# Side-chain changes in a minibinder against bacterial ACR

The starting design is an 82-residue minibinder that rests its N-terminal loop and two helices against the bacterial protein ACR. All structures and binding effects described here are computed, not measured.

Target sequence: MVPRILARSATVLAVLLTATGLANAACRADRAEIVGPEGAVAAFRVEIADEPAERQQGLMNRESMGLGEGMLFVFPQQRPLAFWMRNTLIPLDIIFFDETGMLNVIQHGKPLDETSLPGGDSQYVLEINGGLAERMGIGEGSVLRHPAVDQDLAAAPCE

Starting binder: MFYFKDKKAEKISKKIWKNLKKRLSKKEADELYDEVGYKVYEPDIDLDIKSKKDIKKILKELKLEKDEEKVMEEVFEEILKE

Co-folded model of the target and the binder:
């Protein structure tokens, strides 16, 4: 139904704009905020993958994910990371962040593609539905704000 | 991530994680697991553990800090018992 598709697109933008109205809100573990270079904020409700098994599983075998949802991967230290789409059924934007939360690179994951997708020296990775990063203006100069980012290093610290 | 070079590497990495969780906090276990995994696969260290002599060879190649080396020696010895 065309009206539902348009409503979903508008709802996603409205929901994210409503969530960005909390740019000064306290950091929450279940919410990843992406602060743009001019101050715009995109927010996602996230599952946290902060153990080896969780990071390895990722979003494998998920048939869908809500447009305002994502998965935040937390690594114990900054390292050269690479991701793949093994057993991953939905297209993803894979957003790599360094130890300060600064965006390194965005990779575009195609379903089931086991090609290695390098992310450079990174410590945090956000996976969201494919195409959302561009649509929401997430790119160079964007910064992850989340309590998992070491607050002594964070480019966008929690308050 | 450079997990799963082959089926043997996958099996041993799961045993390492299981045993690290018994000895360290979640954060410390994850930090050491990540360091060992990086050192094992980037320089291609063979984790074929059939004796205590193998453990000493592996530990020498890993070049871990003293406290980390002691923990990994205990982990590898537990794996050898299995």
């Amino acid at each position: 139904m065309v009206p539902r598709i348009l409503a979903r697109s508008a709802t996603v933008l409205a929901v994210l704009l409503t969530a960005t109205g909390l740019a000064n809100a306290a950091c929450r573990a279940d919410r990843a905020e992406i602060v743009g270079p001019e101050g715009a904020v995109a927010a996602f409700r996230v599952e946290i993958a902060d153990e080896p098994a969780e990071r390895q599983q990722g979003l494998m075998n998920r048939e869908s994910m809500g447009l305002g949802e994502g998965m935040l991967f937390v690594f114990p230290q900054q390292r050269p990371l690479a991701f793949w789409m093994r057993n991953t059924l939905i297209p993803l934007d894979i957003i790599f962040f360094d130890e300060t939360g600064m965006l390194n690179v965005i990779q575009h994951g195609k379903p089931l593609d086991e090609t290695s997708l390098p992310g450079g020296d990174s410590q945090y990775v956000l996976e969201i539905n494919g195409g959302l990063a561009e649509r929401m203006g997430i790119g160079e100069g964007s910064v992850l704000r989340h309590p998992a980012v070491d607050q002594d290093l964070a480019a966008a610290p929690c308050e | 991530m450079f997990y799963f070079k082959d089926k043997k590497a996958e099996k041993i990495s799961k045993k390492i994680w299981k045993n690290l969780k018994k000895r360290l906090s979640k954060k410390e276990a994850d930090e050491l697991y990540d360091e060992v995994g990086y050192k094992v696969y980037e320089p291609d260290i063979d984790l074929d553990i059939k004796s205590k002599k193998d453990i000493k060879k592996i530990l020498k190649e890993l070049k871990l800090e003293k406290d980390e080396e002691k923990v990994m020696e205990e982990v590898f010895e537990e794996i050898l018992k299995e």

In the binder's loop, M1 lies against target R55 and shares a backbone hydrogen bond with target A82, while F4 meets target Q56. Binder W17, on helix 1, covers target E51 and P52.

Helix 2 supplies complementary charges: binder K26 forms salt bridges with target D50 and E51, binder D30 with target R55, and binder D34 with target R79. Its Y33 leans on target P52, and its Y38 on target R79 and P80.

Each mutant is compared with the reference, the best design so far. All changes are in the binder.

## E35M

In complex with the target, the E35M mutant is predicted to be affinity-neutral. On helix 2, E35 only grazes target Q77 and R79, and methionine only grazes Q77, so this peripheral charge seems to contribute little. The starting design remains the reference.

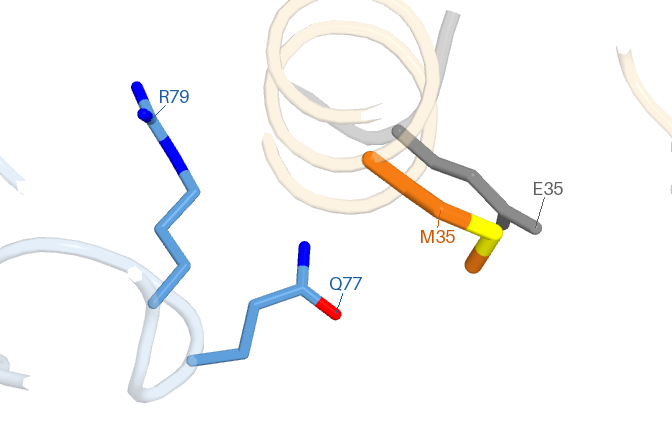
E35M beside target Q77 and R79, with the old side chain gray, the new one orange and target residues blue. Dashes in these pictures mark polar contacts in a single prediction; the text counts only contacts that most of the models share.

## F4L and P43K

The computed effect of F4L with P43K on binding is an improvement. Leucine reduces the loop's contact with target Q56 to a light touch and brushes target R86. Position 43, on helix 2, has no lasting target contact as either residue. The contacts do not explain the gain; both changes carry forward.

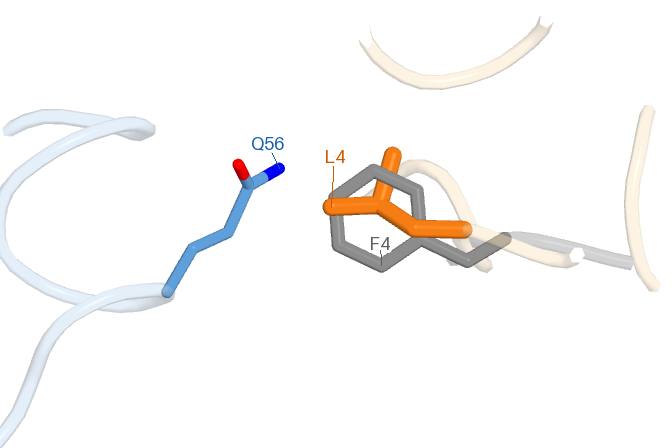
F4L beside target Q56.

## D30A and Y38N

Together, D30A and Y38N greatly weaken predicted affinity. In the reference, binder D30 pairs with target R55 and sits against target P52 and P76. Alanine cannot form that salt bridge, and asparagine lacks the ring that covers target R79 and P80. Either loss could matter, but the mutant cannot be placed reliably. It is discarded.

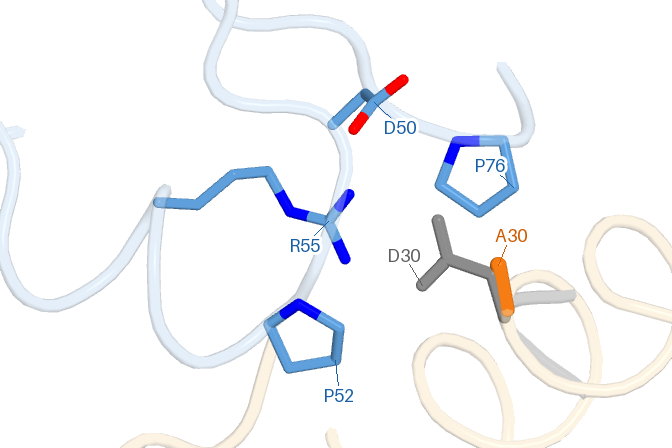
D30A laid onto the earlier design's pose, with target D50, P52, R55 and P76.

## K11E, E35K and Y38M

Within the binder, K11E, E35K and Y38M decrease modelled affinity. K11, on helix 1, has no stable target contact to lose. E35K brings positive charge near target R79, and Y38M removes the ring beside that arginine. Repulsion and poorer packing are plausible, although the mutant's binding geometry is uncertain. The reference stands.

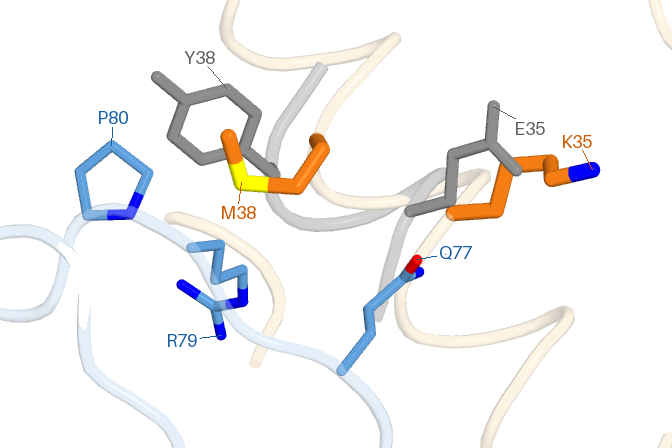
Y38M and E35K near target Q77, R79 and P80.

## L4E and D30S

For L4E with D30S, predicted binding is far lower. Glutamate adds charge where leucine skims target Q56 and R86, and serine gives up the salt bridge to target R55. Serine may be too short to substitute, but there is no dependable pose to confirm this, and L4E may share the blame. Neither change is kept.

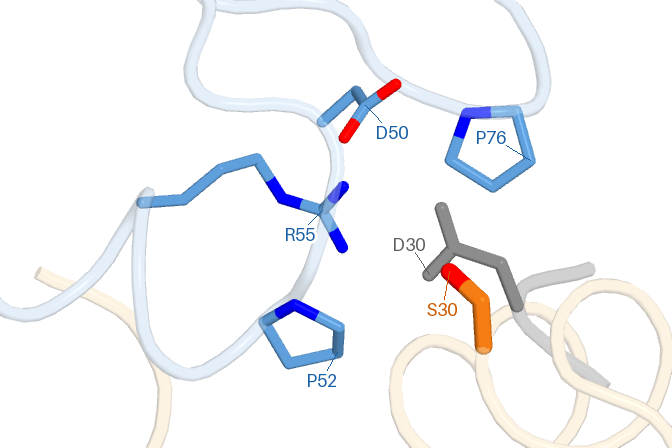
D30S near target D50, P52, R55 and P76.

## M1Q, F2L and F4 restored by L4F

The mutant combining M1Q, F2L and L4F is predicted to be affinity-enhancing. In the reference, binder M1 rests on target F75 and binder F2 hardly reaches target Q56. Now Q1 nestles against target Q57, G58 and M60 and hydrogen-bonds to target T88 and the L59 backbone. Its own backbone bonds to target W84 and E127.

Binder L2 takes over the hydrophobic contact with target F75, adds F83, and makes backbone hydrogen bonds to target R55 and W84. The unchanged binder Y3 pairs with the backbone of target A82, and F4 again lies on target Q56.

The loop appears to settle into a better arrangement, with an amide among polar partners and leucine against aromatic rings. All three changes enter the reference.

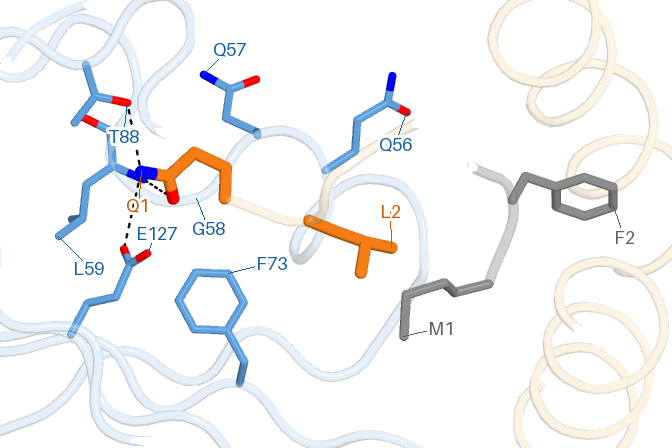
M1Q and F2L, with the old binder laid onto the new pose, near target Q56, Q57, G58, L59, F73, T88 and E127.

## D30Q

Judged against the reference, D30Q brings a reduction in predicted binding. Glutamine touches target E51 and P52 but loses the salt bridge to target R55 and the contact with target P76. The longer, neutral side chain apparently fails to engage the arginine, and new contacts elsewhere do not compensate. The reference keeps D30.

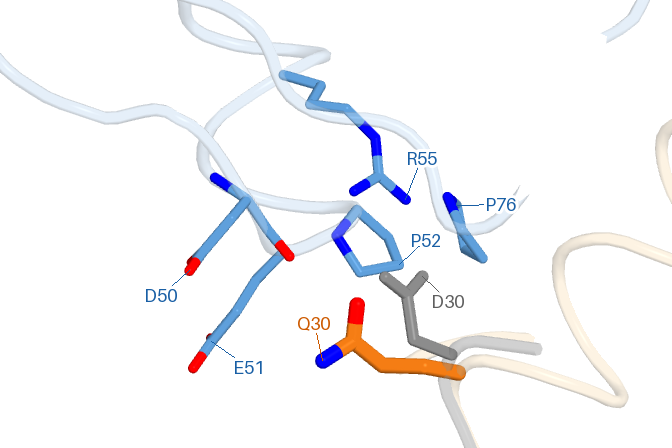
D30Q among target D50, E51, P52, R55 and P76.

## K14L and D30N

Together, K14L and D30N improve predicted affinity. On helix 1, K14 only brushes target Q56, whereas leucine fits against target A53 and Q56. Binder N30 exchanges the salt bridge for hydrogen bonds to target R55 and the backbone of target D50.

A charge at position 30 therefore seems dispensable here. Asparagine retains aspartate's length, which may position its amide better than glutamine's. Neither change is tested alone, and both carry forward.

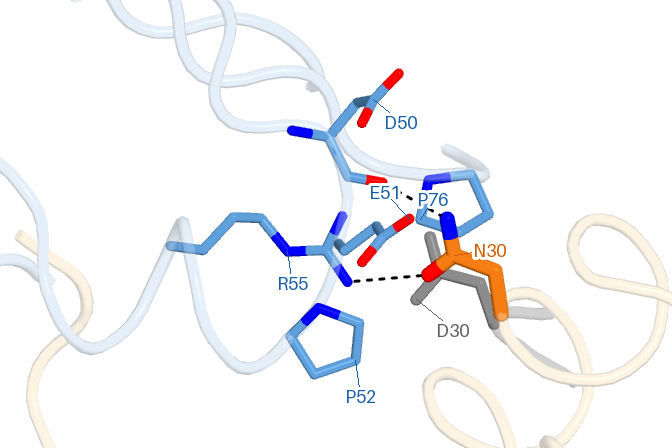
D30N among target D50, E51, P52, R55 and P76.

## D6N

Within the binder's loop, D6N leaves computed affinity essentially unaltered. Neither residue maintains contact with the target, which probably explains why the charge matters little. The change is not kept.

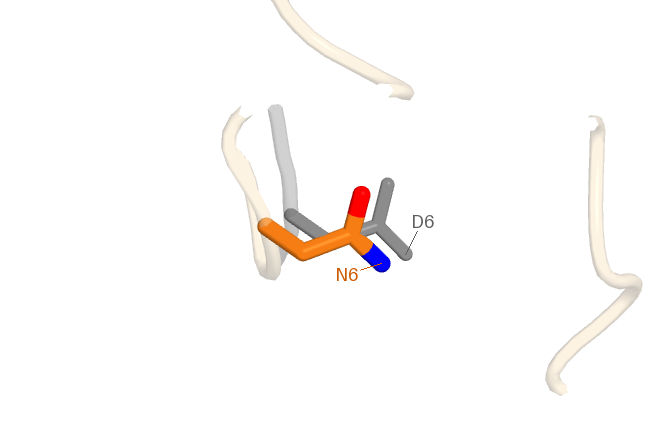
D6N, with no target residue close enough to draw.

## F4W, S13G and Y33R

For F4W, S13G and Y33R together, modelled binding is much lower. Binder W4 still meets target Q56, and binder R33 still meets target P52. Position 13 loses a faint contact with target Q56, and binder Q1 loses target F73. These modest shifts hardly explain so large a drop, though glycine may destabilize helix 1. The reference is unchanged.

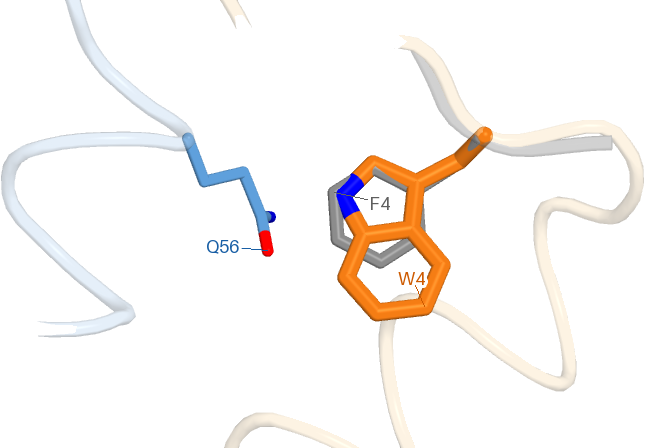
F4W beside target Q56.

## Y3F and Y41I

The Y3F and Y41I mutant is predicted to be strongly affinity-reducing. Binder Y3 contacts target A82, F83, W84 and S116. Phenylalanine retains only W84 and loses the backbone bond to A82, while binder Q1 also sheds contacts. Tyrosine's hydroxyl may help seat the loop. Position 41, on helix 2, has no persistent target contact before or after, but could act indirectly. Both changes are dropped.

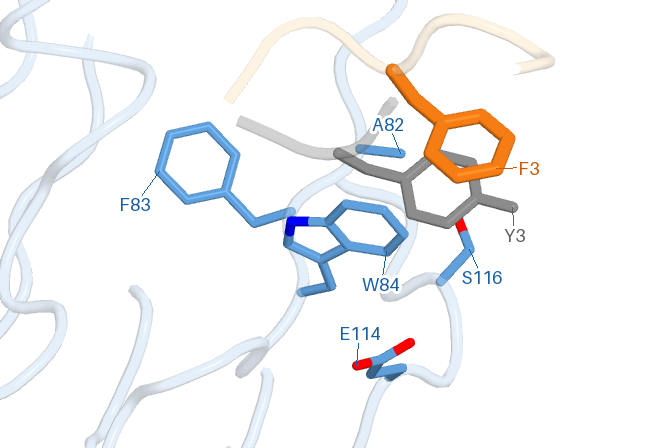
Y3F near target A82, F83, W84, E114 and S116.

## Y38F

The predicted effect of Y38F on binding is neutral. Phenylalanine covers target R79 and P80 just as tyrosine does, suggesting that the ring does the work and the hydroxyl adds little. The reference retains Y38.

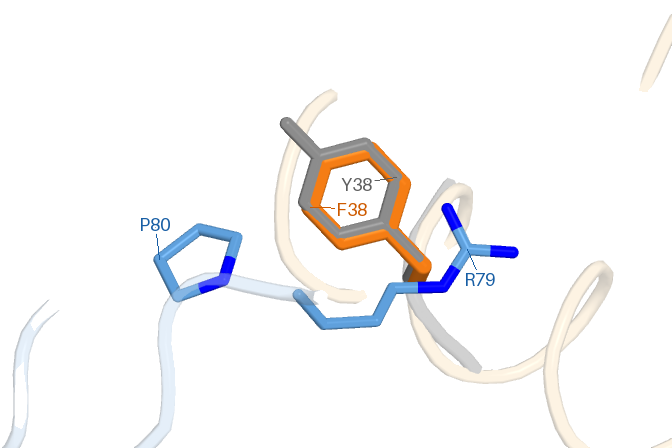
Y38F beside target R79 and P80.

## Q1M, S13G and L14A

Combined, Q1M, S13G and L14A sharply weaken expected affinity. Methionine loses glutamine's hydrogen bonds and occupies target F75 and F83, apparently displacing binder L2, which also loses its backbone bond to target R55. On helix 1, the smaller G13 and A14 no longer hold any target contact. Both regions may contribute, and the mutant is set aside.

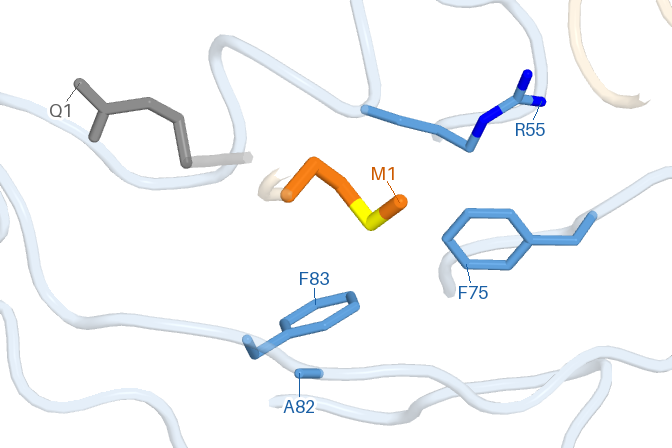
Q1M, with the old binder laid onto the new pose, near target R55, F75, A82 and F83.

## D34L and Y38L

Within helix 2, D34L and Y38L greatly decrease predicted affinity. Leucine can reproduce neither the salt bridge from binder D34 to target R79 nor the flat ring against target R79 and P80. No trustworthy pose emerges, so this explanation rests on the old contacts. The reference stands.

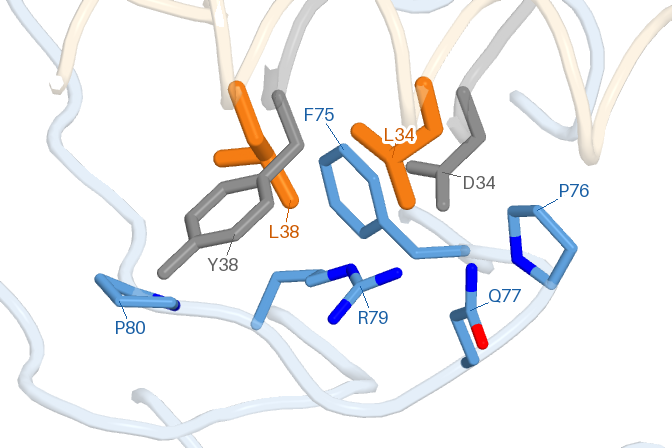
D34L and Y38L near target F75, P76, Q77, R79 and P80.

## Q1E, L2W and E35D

For Q1E, L2W and E35D, computed binding is far lower. Binder E1 leaves glutamine's network for a salt bridge with target R55. Bulky W2 loses leucine's contacts, and binder Y3 loses its backbone bond to target A82. Binder D35 gains a hydrogen bond to target Q77 and a salt bridge to target R79, but these seemingly cannot offset an unseated loop. None is kept.

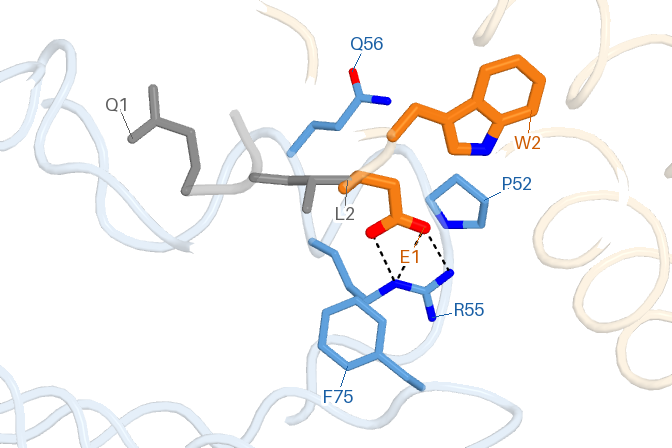
Q1E and L2W, with the old binder laid onto the new pose, near target P52, R55, Q56 and F75.

## G37H

In the modelled complex, G37H is an affinity-enhancing change. Neither residue touches the target consistently, so contacts do not explain the result. Replacing flexible glycine may steady helix 2. The change is kept.

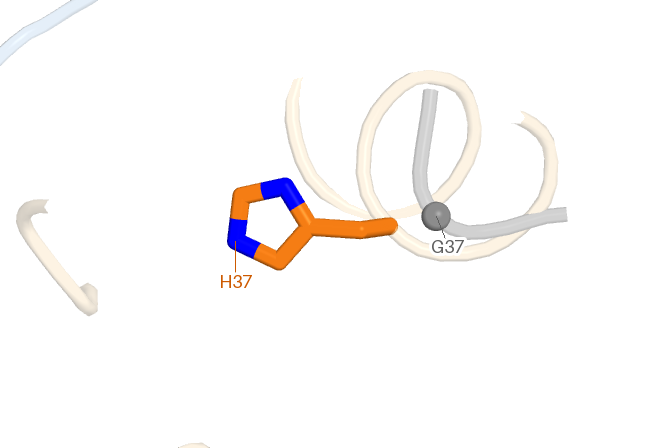
G37H, with no target residue close enough to draw.

## The resulting design

The best design carries M1Q, F2L, K14L, D30N, G37H and P43K. It is predicted to bind far better than the start, with a confidently modelled interface.

Final binder: QLYFKDKKAEKISLKIWKNLKKRLSKKEANELYDEVHYKVYEKDIDLDIKSKKDIKKILKELKLEKDEEKVMEEVFEEILKE

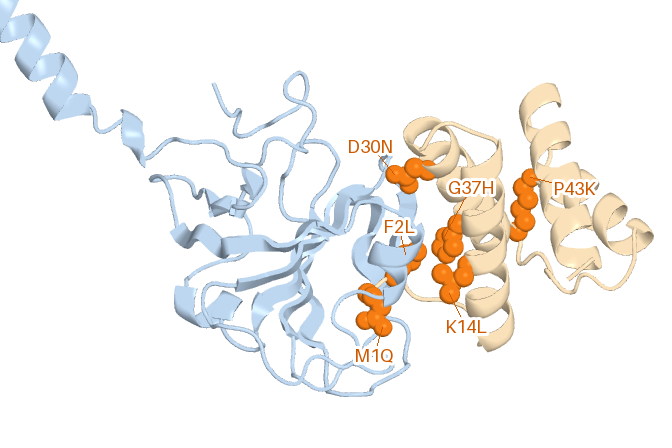
The final complex, with the target pale blue, the binder pale orange and side chains that differ from the start as orange spheres.

## What ACR wants from a binder

The predictions favor a well-seated N-terminal loop: glutamine at position 1 for hydrogen bonding, leucine at 2 against target F75 and F83, and tyrosine at 3 along target A82 to W84. On helix 1, they favor hydrophobic L14 beside target A53 and Q56, with W17 retained over target E51 and P52.

On helix 2, they favor a short polar residue at 30 that engages target R55, an acid at 34 for target R79, and an aromatic ring at 38. Histidine is preferred to glycine at 37.

Most of these preferences are inferred from combined changes. With that caution, the predictions argue against methionine or glutamate at 1, tryptophan at 2, glycine at 13, alanine, serine or glutamine at 30, and removing the acid and ring that meet target R79.